User: The target is a winged helix-turn-helix domain-containing protein from a Deltaproteobacteria bacterium.

Target sequence: MNLKRAILLEYRRVHDASPAAPYLHARDGLAARLGVAYEALAAHVKELEQGRFLHWKAQDLYKLSPRGLRVTADPTELEREFPEE

Starting antibody Fv, numbered sequentially along each chain: VH: QVQLVQSGAEVKKPGASVKVSCKAFGYTFTDYMIHWVRQAPGQGLEWVGWINPGGGVTNYAQKFQGRVTMTRDTSISTAYMELSRLRSDDTAVYYCARLKLSYFALDIWGQGTMVTVSS VL: DIQMTQSPSSVSASVGDRVTIACRASESIIFSLNWYQQRPGKAPQLLIYAAKKLRSGVPSRFSGSGSGTDFTLTINSLQPEDFATYYCQQSYLLPYTFGGGTKLEIK

Predicted complex (target, then binder):
């Protein structure tokens, strides 16, 4: 299952709730919010960071990058970047 | 095709419990969250909670916390919602629905289960 | 909780009319807004997701617009099968919340 849209939208929620500190731990925070095991998320989070949609801070802590912010503001862009499978 | 099929109508007395089932067909059950939404007669829709069938993780609306339990049996692709200490204002149609995680939309709904709570 | 205010609560219109239904969120939900159609005696059915994206198989006479707090559903050239109640729903924060519904009556 491709979880990348759900991951980015969850980080968008974190950004909107706490713009000054918009970070979320992927292992404990993101996994709990999505209701999936971290093992199902880990490769997707890494790929999103490598594609510069997420910005890594430390350990498993990430925030949306400027590219991540742009694609999560526009559902057409999000679908283009991460098409439904 | 893809569908959710729920158990039949229930009539209960106040103080009893009810357990509604929701069987998934035509897709990989553990890949999608199941949400429960209820609708009192002539009223709008109210979110009850969700279960992720993959790991059994749940999240309940605060007004149901302590009275609702959501479970699943992955061997038969079935989710369950149990509501205890029933009151007359729990009378409603209870729907299960599949969440599509991209865009977080409820894309497939069960047919609904009427639960009537009366003295 | 995010409150969803939907208007009007009911509308009567003729076949061929254009109908617009409004939905307002108590705080920004960006584009996390879904529309459902519920025909009498049936379960709700997803019509529009992400404020403006039509679900596959939904006729093009349906359209959604808006972002932030103010959203609309528009039905162009109303058909007899469009008699139903329409609900908006935010999927931005738990608990998910629904508008109060708009009952559309066709004359």
């Amino acid at each position: 299952m491709n979880l990348k849209r759900a991951i980015l939208l969850e980080y968008r929620r974190v950004h909107d709730a706490s713009p000054a500190a918009p970070y979320l731990h992927a292992r404990d925070g993101l996994a709990a919010r999505l209701g999936v095991a971290y093992e199902a998320l880990a490769a997707h989070v890494k790929e999103l960071e490598q594609g510069r949609f997420l910005h890594w801070k430390a350990q498993d802590l990430y925030k949306l990058s400027p590219r991540g912010l742009r694609v999560t503001a526009d559902p057409t862009e999000l679908e283009r970047e991460f098409p439904e499978e | 095709q893809v569908q959710l099929v729920q158990s039949g109508a229930e009539v209960k007395k106040p103080g009893a419990s009810v357990k509604v089932s929701c069987k998934a067909f035509g897709y990989t059950f553990t890949d999608y969250m199941i949400h429960w939404v209820r609708q009192a007669p002539g009223q709008g829709l109210e979110w009850v909670g969700w279960i992720n069938p993959g790991g059994g993780v749940t999240n309940y609306a605060q007004k149901f916390q302590g009275r609702v339990t959501m479970t699943r049996d992955t061997s038969i692709s079935t989710a369950y919602m149990e509501l205890s200490r029933l009151r007359s204002d729990d009378t409603a149609v209870y729907y299960c629905a599949r969440l599509k995680l991209s865009y977080f939309a409820l894309d497939i709904w069960g047919q609904g289960t009427m639960v009537t709570v009366s003295s | 909780d995010i409150q969803m205010t939907q208007s009007p609560s009911s509308v009567s219109a003729s076949v061929g009319d254009r109908v617009t239904i409004a939905c307002r969120a108590s705080e920004s939900i960006i584009f996390s807004l879904n529309w459902y159609q519920q025909r009498p005696g049936k379960a709700p059915q997803l019509l529009i997701y992400a404020a403006k994206k039509l679900r596959s198989g939904v006729p093009s006479r349906f359209s959604g617009s808006g972002s932030g707090t103010d959203f609309t559903l528009t039905i162009n050239s109303l058909q007899p099968e469009d008699f139903a109640t329409y609900y908006c729903q935010q999927s931005y924060l738990l608990p998910y919340t629904f508008g109060g519904g708009t009952k559309l009556e066709i004359k």

Advisor: All structures and effects on binding here are a prediction model's judgments, not measurements.

User: What happens in the first round, with heavy-chain Ser102 to Arg and Tyr103 to Trp?

Advisor: Computed binding goes down, so the start remains the current lead. Both original residues rest against target Arg5, and Ser102 hydrogen-bonds to it. The variant cannot be placed reliably, leaving its contacts unknown. Added bulk and a positive charge beside Arg5 are plausible problems.

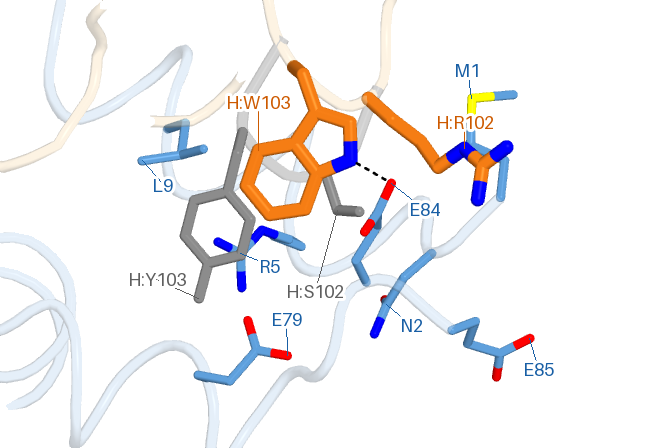
Heavy-chain Ser102 to Arg and Tyr103 to Trp near target Arg5, with old side chains gray, new ones orange and target residues blue. Only one of the repeated predictions is pictured each time, with dashes for its possible hydrogen bonds; some don't hold up in repeat predictions, and the text doesn't count them.

User: What about heavy-chain Tyr103 to Phe with light-chain Lys53 to Leu?

Advisor: The pair is predicted to improve binding greatly, and both enter the current lead. Phe103 keeps the contact with target Arg5 and adds Pro75, Leu78 and Glu79. Leu53 trades a salt bridge to target Glu79 for packing against Pro75, while light-chain Tyr49 gains a hydrogen bond to Glu79. This patch seems to suit nonpolar side chains, though neither substitution can be credited alone.

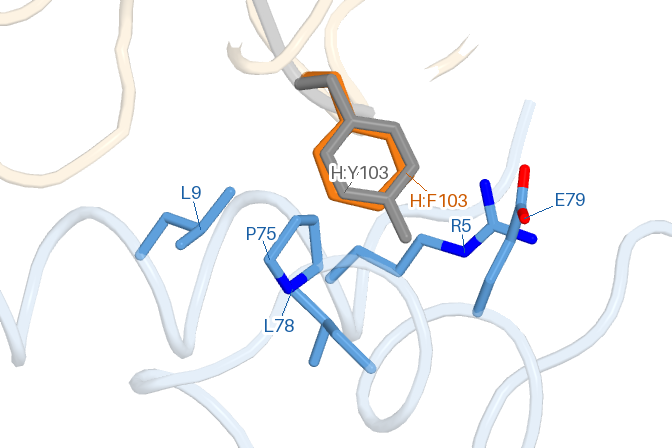
Heavy-chain Tyr103 to Phe, with target Arg5, Pro75, Leu78 and Glu79.

User: And heavy-chain Asp31 to Tyr with light-chain Tyr92 to Ser?

Advisor: This variant is less likely to bind, by the model, and is dropped. Either residue at 31 only grazes target Met1. Ser92 keeps the backbone hydrogen bond to target Arg13 but loses the ring's packing there and the hydrogen bond to Asp16, which may explain the decline.

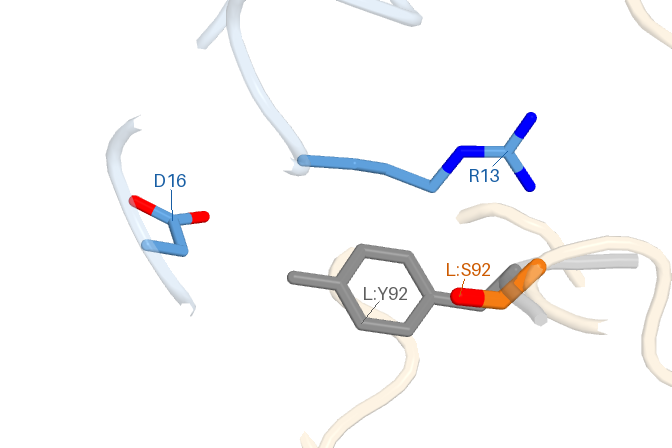
Light-chain Tyr92 to Ser, with target Arg13 and Asp16.

User: How do heavy-chain Asp31 to Trp and Leu101 to Asn fare?

Advisor: Computed binding falls sharply, so neither stays. Trp31 lies more fully against target Met1, while residue 101 shifts from Met1 to Leu3. A polar asparagine may suit that nonpolar spot poorly, but the contacts do not clearly explain so large a loss.

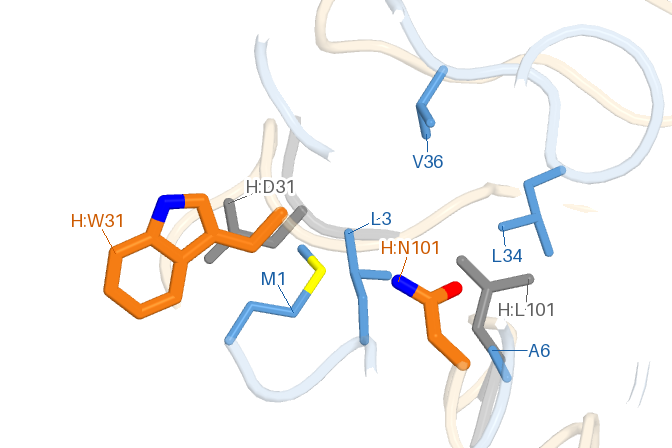
Heavy-chain Leu101 to Asn and Asp31 to Trp, with target Met1 and Leu3.

User: What does heavy-chain Gly55 to Asn do alongside light-chain Ser32 to Leu?

Advisor: Together they are predicted to be highly advantageous, and both join the current lead. Neither old residue had a stable contact. Asn55 now brushes target Gly35, Val36 and Ala37, and Leu32 brushes target Leu9 and Arg13. They may fill out the interface, although such light contacts hardly account for the size of the gain.

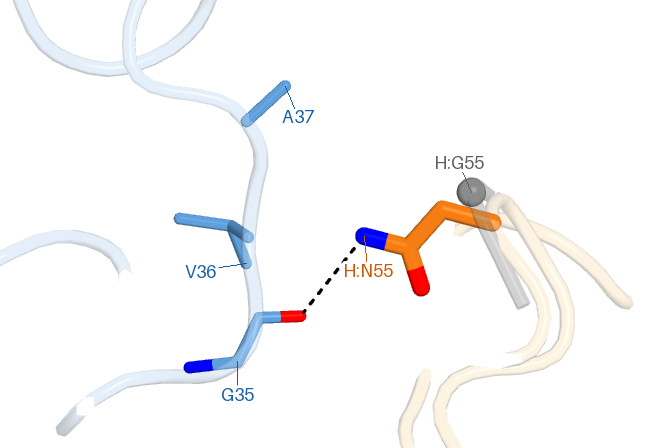
Heavy-chain Gly55 to Asn, with target Gly35, Val36 and Ala37.

User: Next is heavy-chain Asn52 to Asp with light-chain Lys52 to Gln. What follows?

Advisor: They are predicted to impair binding and are set aside. Heavy-chain Asp52 loses the hydrogen bond to target Gly35's backbone, perhaps because it lacks asparagine's donor group, and heavy-chain Trp50 also leaves Gly35. Light-chain Gln52 exchanges the current lead's salt bridge to target Asp74 for a hydrogen bond to Thr76. Either change could be responsible.

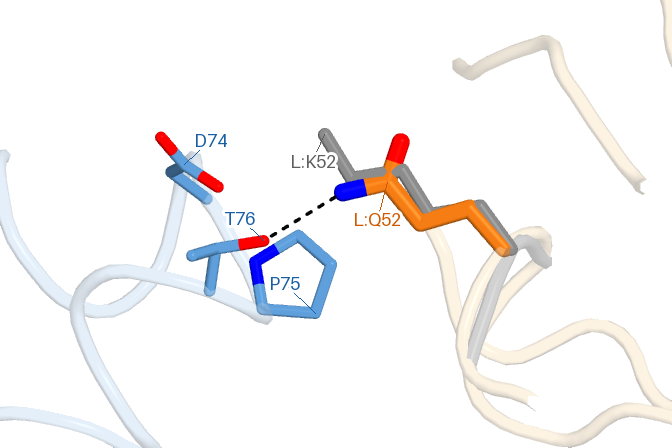
Light-chain Lys52 to Gln, with target Asp74, Pro75 and Thr76.

User: And heavy-chain Ala105 to Glu alone?

Advisor: Computed binding goes up, making this the current lead. Neither residue steadily touches the target, so the effect is probably indirect, perhaps through loop shape. Heavy-chain Leu101 gains a backbone hydrogen bond with target Asn2 and packing against Leu3. Light-chain Tyr92 settles against target Asp16, while heavy-chain Ser102 loses its packing against target Arg5.

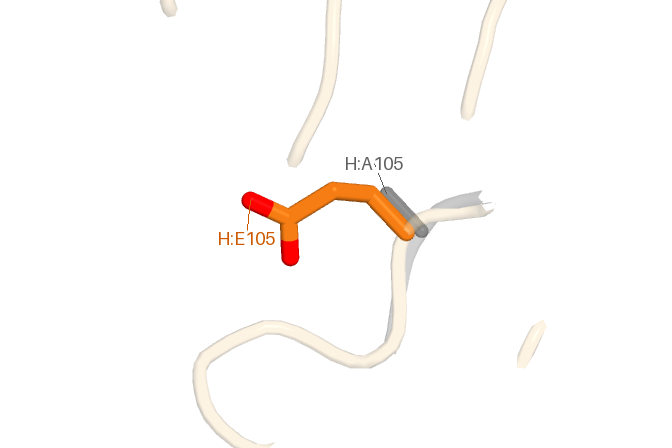
Heavy-chain Ala105 to Glu, with no target residue close enough to draw.

User: What about heavy-chain Phe104 to Trp?

Advisor: It is predicted to be damaging, so Phe stays. Both rings sit against target Ala6, Leu9, Arg13 and Leu34. Some contacts form elsewhere, but packing is lost between heavy-chain Lys100 and target Met1, and between light-chain Tyr92 and target Asp16. The larger ring may fit only by shifting its neighbors.

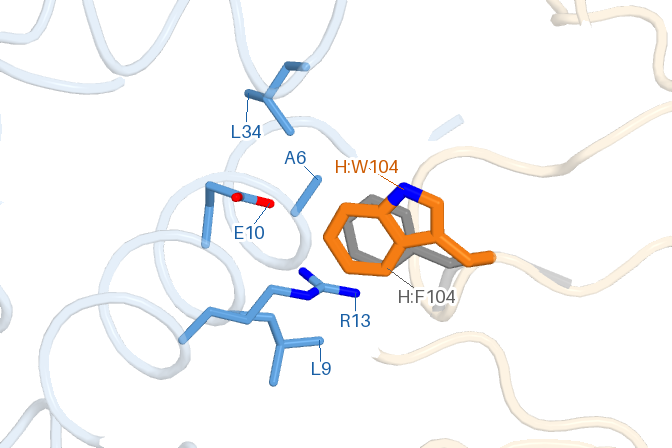
Heavy-chain Phe104 to Trp, with target Ala6, Leu9, Arg13 and Leu34.

User: How does the round with heavy-chain Ser102 to Thr and light-chain Ser91 to Leu go?

Advisor: By the model, this variant is far less likely to bind, and it is discarded. Thr102 leans on target Asn2 instead of hydrogen-bonding to Arg5, and heavy-chain Leu101 loses its backbone bond with Asn2. Leu91 retains the backbone bond to target Arg13. Crowding at either small residue is a possible cause.

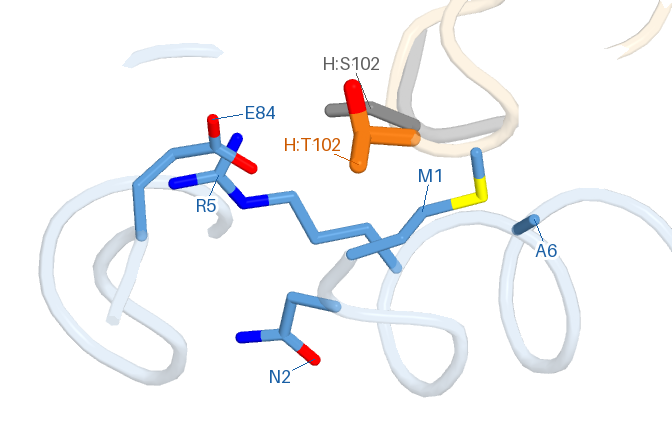
Heavy-chain Ser102 to Thr, with target Asn2 and Arg5.

User: And heavy-chain Phe104 to Glu with light-chain Tyr92 to Glu?

Advisor: The pair is predicted to impair binding severely and is not kept. Both glutamates form salt bridges with target Arg13. However, Glu104 gives up the ring's packing and lies near the like-charged target Glu10, while Glu92 loses the contacts with target Asp16. Charge pairing apparently cannot replace what the rings provide.

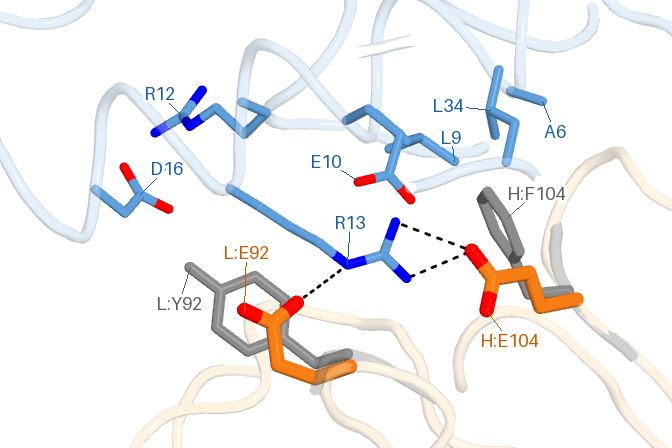
Heavy-chain Phe104 to Glu and light-chain Tyr92 to Glu, with target Glu10, Arg13 and Asp16.

User: What does light-chain Ala50 to Gly do?

Advisor: It is predicted to be tolerated, without displacing the current lead. Removing the methyl group lightens the contact with target Pro75. New contacts nearby, including light-chain Phe31 against target Leu78, may compensate.

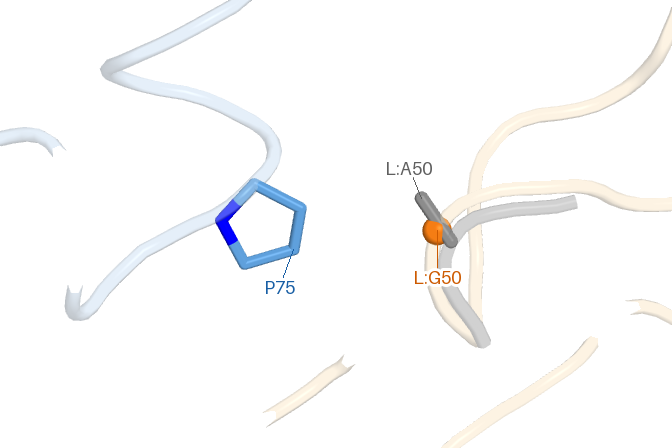
Light-chain Ala50 to Gly, with target Pro75.

User: And heavy-chain Ser102 to Gly with light-chain Ala50 to Ser?

Advisor: Computed binding is about level, so the current lead stands. Ser50 rests against target Pro75 as alanine does. Gly102 loses the hydrogen bond to target Arg5 and only skims that region, suggesting the bond is dispensable.

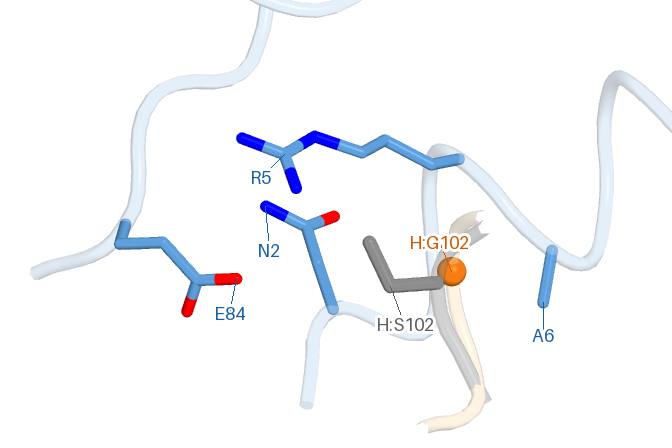
Heavy-chain Ser102 to Gly, with target Asn2, Arg5 and Ala6.

User: What about light-chain Lys52 to Thr?

Advisor: The variant is about as likely to bind, by the model, and is not adopted. Threonine loses the salt bridge to target Asp74 and most contact with Pro75, so neither looks essential.

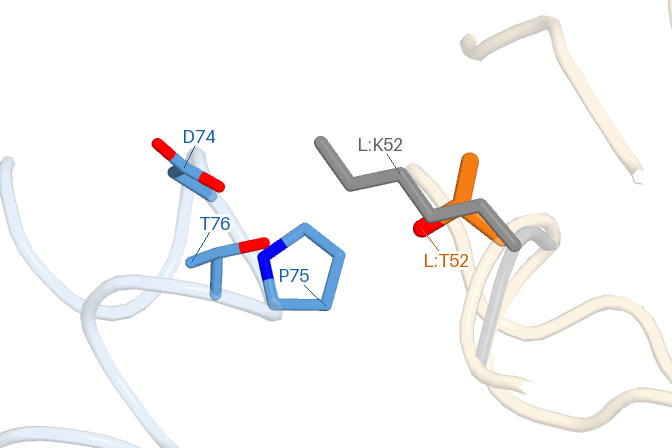
Light-chain Lys52 to Thr, with target Asp74 and Pro75.

User: How does heavy-chain Leu101 to Met fare?

Advisor: Computed binding hardly moves, and Leu stays. Methionine keeps the backbone bond with target Asn2 and extends the packing from Leu3 to Ala6, Leu34 and Val36. The cost of ordering a more flexible side chain may offset the extra contact.

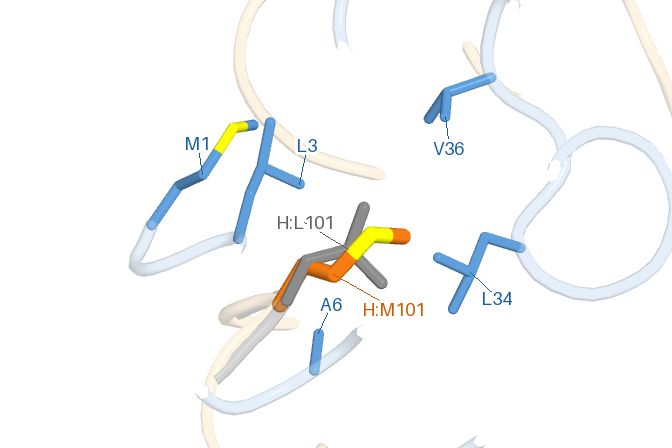
Heavy-chain Leu101 to Met, with target Leu3, Ala6, Leu34 and Val36.

User: And light-chain Lys52 to Asn?

Advisor: This is predicted to be tolerated, leaving the current lead unchanged. Asparagine just reaches target Pro75 and Thr76, with no bridge to Asp74. That position's tolerance suggests heavy-chain Asp52 is the likelier cause of the decline in the earlier round with light-chain Gln52.

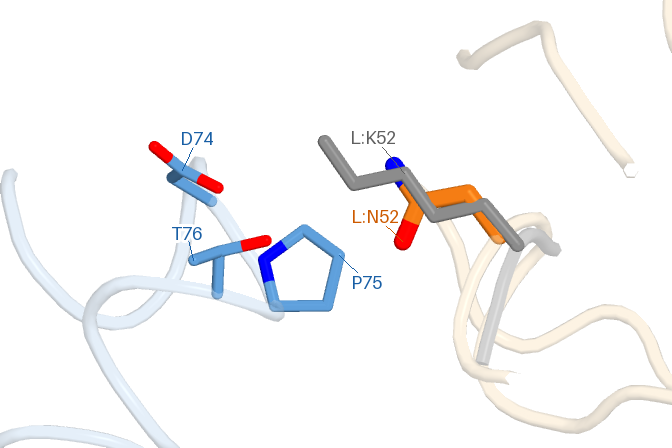
Light-chain Lys52 to Asn, with target Asp74, Pro75 and Thr76.

User: What happens with heavy-chain Phe104 to Trp plus light-chain Lys52 to Glu?

Advisor: Computed binding drops steeply, further than with Trp104 alone, and neither is kept. Trp104 touches the same residues as Phe. Glu52 hydrogen-bonds to target Thr76 but puts a negative charge beside Asp74, and heavy-chain Leu101 loses its backbone bond with target Asn2. Repulsion from Asp74 plausibly explains the added cost.

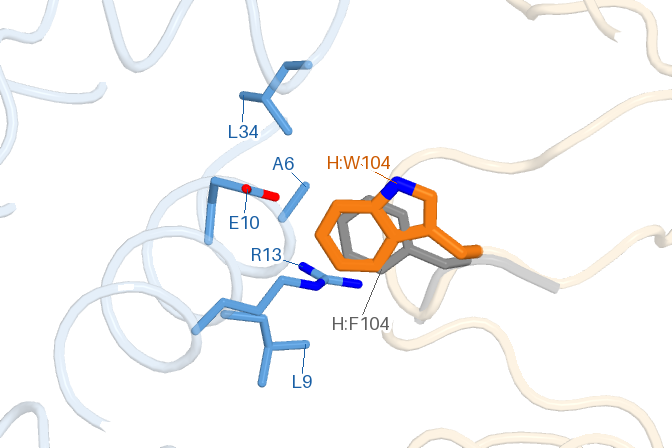
Heavy-chain Phe104 to Trp, with target Ala6, Leu9, Arg13 and Leu34.

User: And light-chain Tyr92 to Asp?

Advisor: The substitution is predicted to be damaging, so Tyr stays. Aspartate keeps the backbone bond to target Arg13 and adds a salt bridge, but loses the packing against Arg13 and Asp16 and the hydrogen bond to Asp16. Tyrosine's ring and hydroxyl seem worth more than the charge.

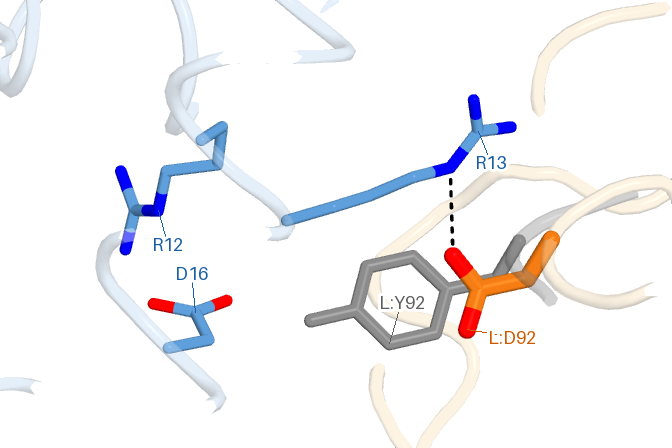
Light-chain Tyr92 to Asp, with target Arg12, Arg13 and Asp16.

User: Which design comes out best overall?

Advisor: It carries heavy-chain Gly55 to Asn, Tyr103 to Phe and Ala105 to Glu, with light-chain Ser32 to Leu and Lys53 to Leu. By the model, it is far more likely to bind than the start.

Its sequence: VH: QVQLVQSGAEVKKPGASVKVSCKAFGYTFTDYMIHWVRQAPGQGLEWVGWINPGNGVTNYAQKFQGRVTMTRDTSISTAYMELSRLRSDDTAVYYCARLKLSFFELDIWGQGTMVTVSS VL: DIQMTQSPSSVSASVGDRVTIACRASESIIFLLNWYQQRPGKAPQLLIYAAKLLRSGVPSRFSGSGSGTDFTLTINSLQPEDFATYYCQQSYLLPYTFGGGTKLEIK

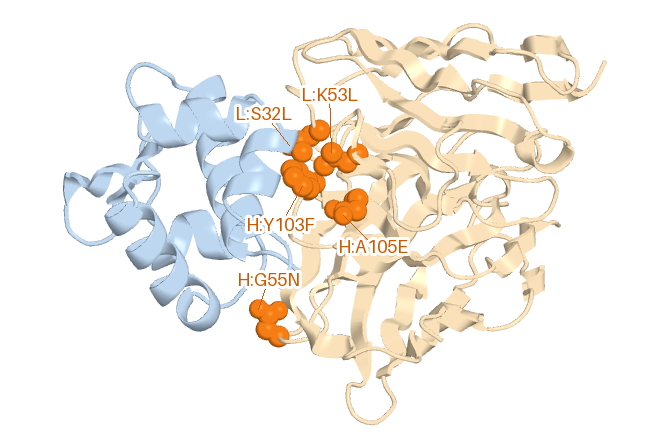
The final complex, with the target pale blue, the binder pale orange and substituted side chains as orange spheres.

User: What does this target want from a binder?

Advisor: The predictions favor aromatic rings against its helices: heavy-chain Phe104 on target Ala6, Leu9, Arg13 and Leu34, heavy-chain Phe103 on target Arg5, Pro75 and Leu78, and light-chain Tyr92 on target Arg13 and Asp16. Light-chain Phe31 and heavy-chain Trp50 also pack against the target but are untested.

Around these, they favor heavy-chain Asn52 bonding to target Gly35, and in the same chain a nonpolar residue at 101, a very small one at 102 and Glu at 105. Light-chain Leu32 and Leu53 and heavy-chain Asn55 and Phe103 are supported only as members of pairs. Light-chain 50 accepts small residues, and light-chain 52 accepts Lys, Thr or Asn.

They disfavor enlarging heavy-chain 104, trading aromatic packing for salt bridges to target Arg13, and placing acidic side chains beside target Glu10 or Asp74.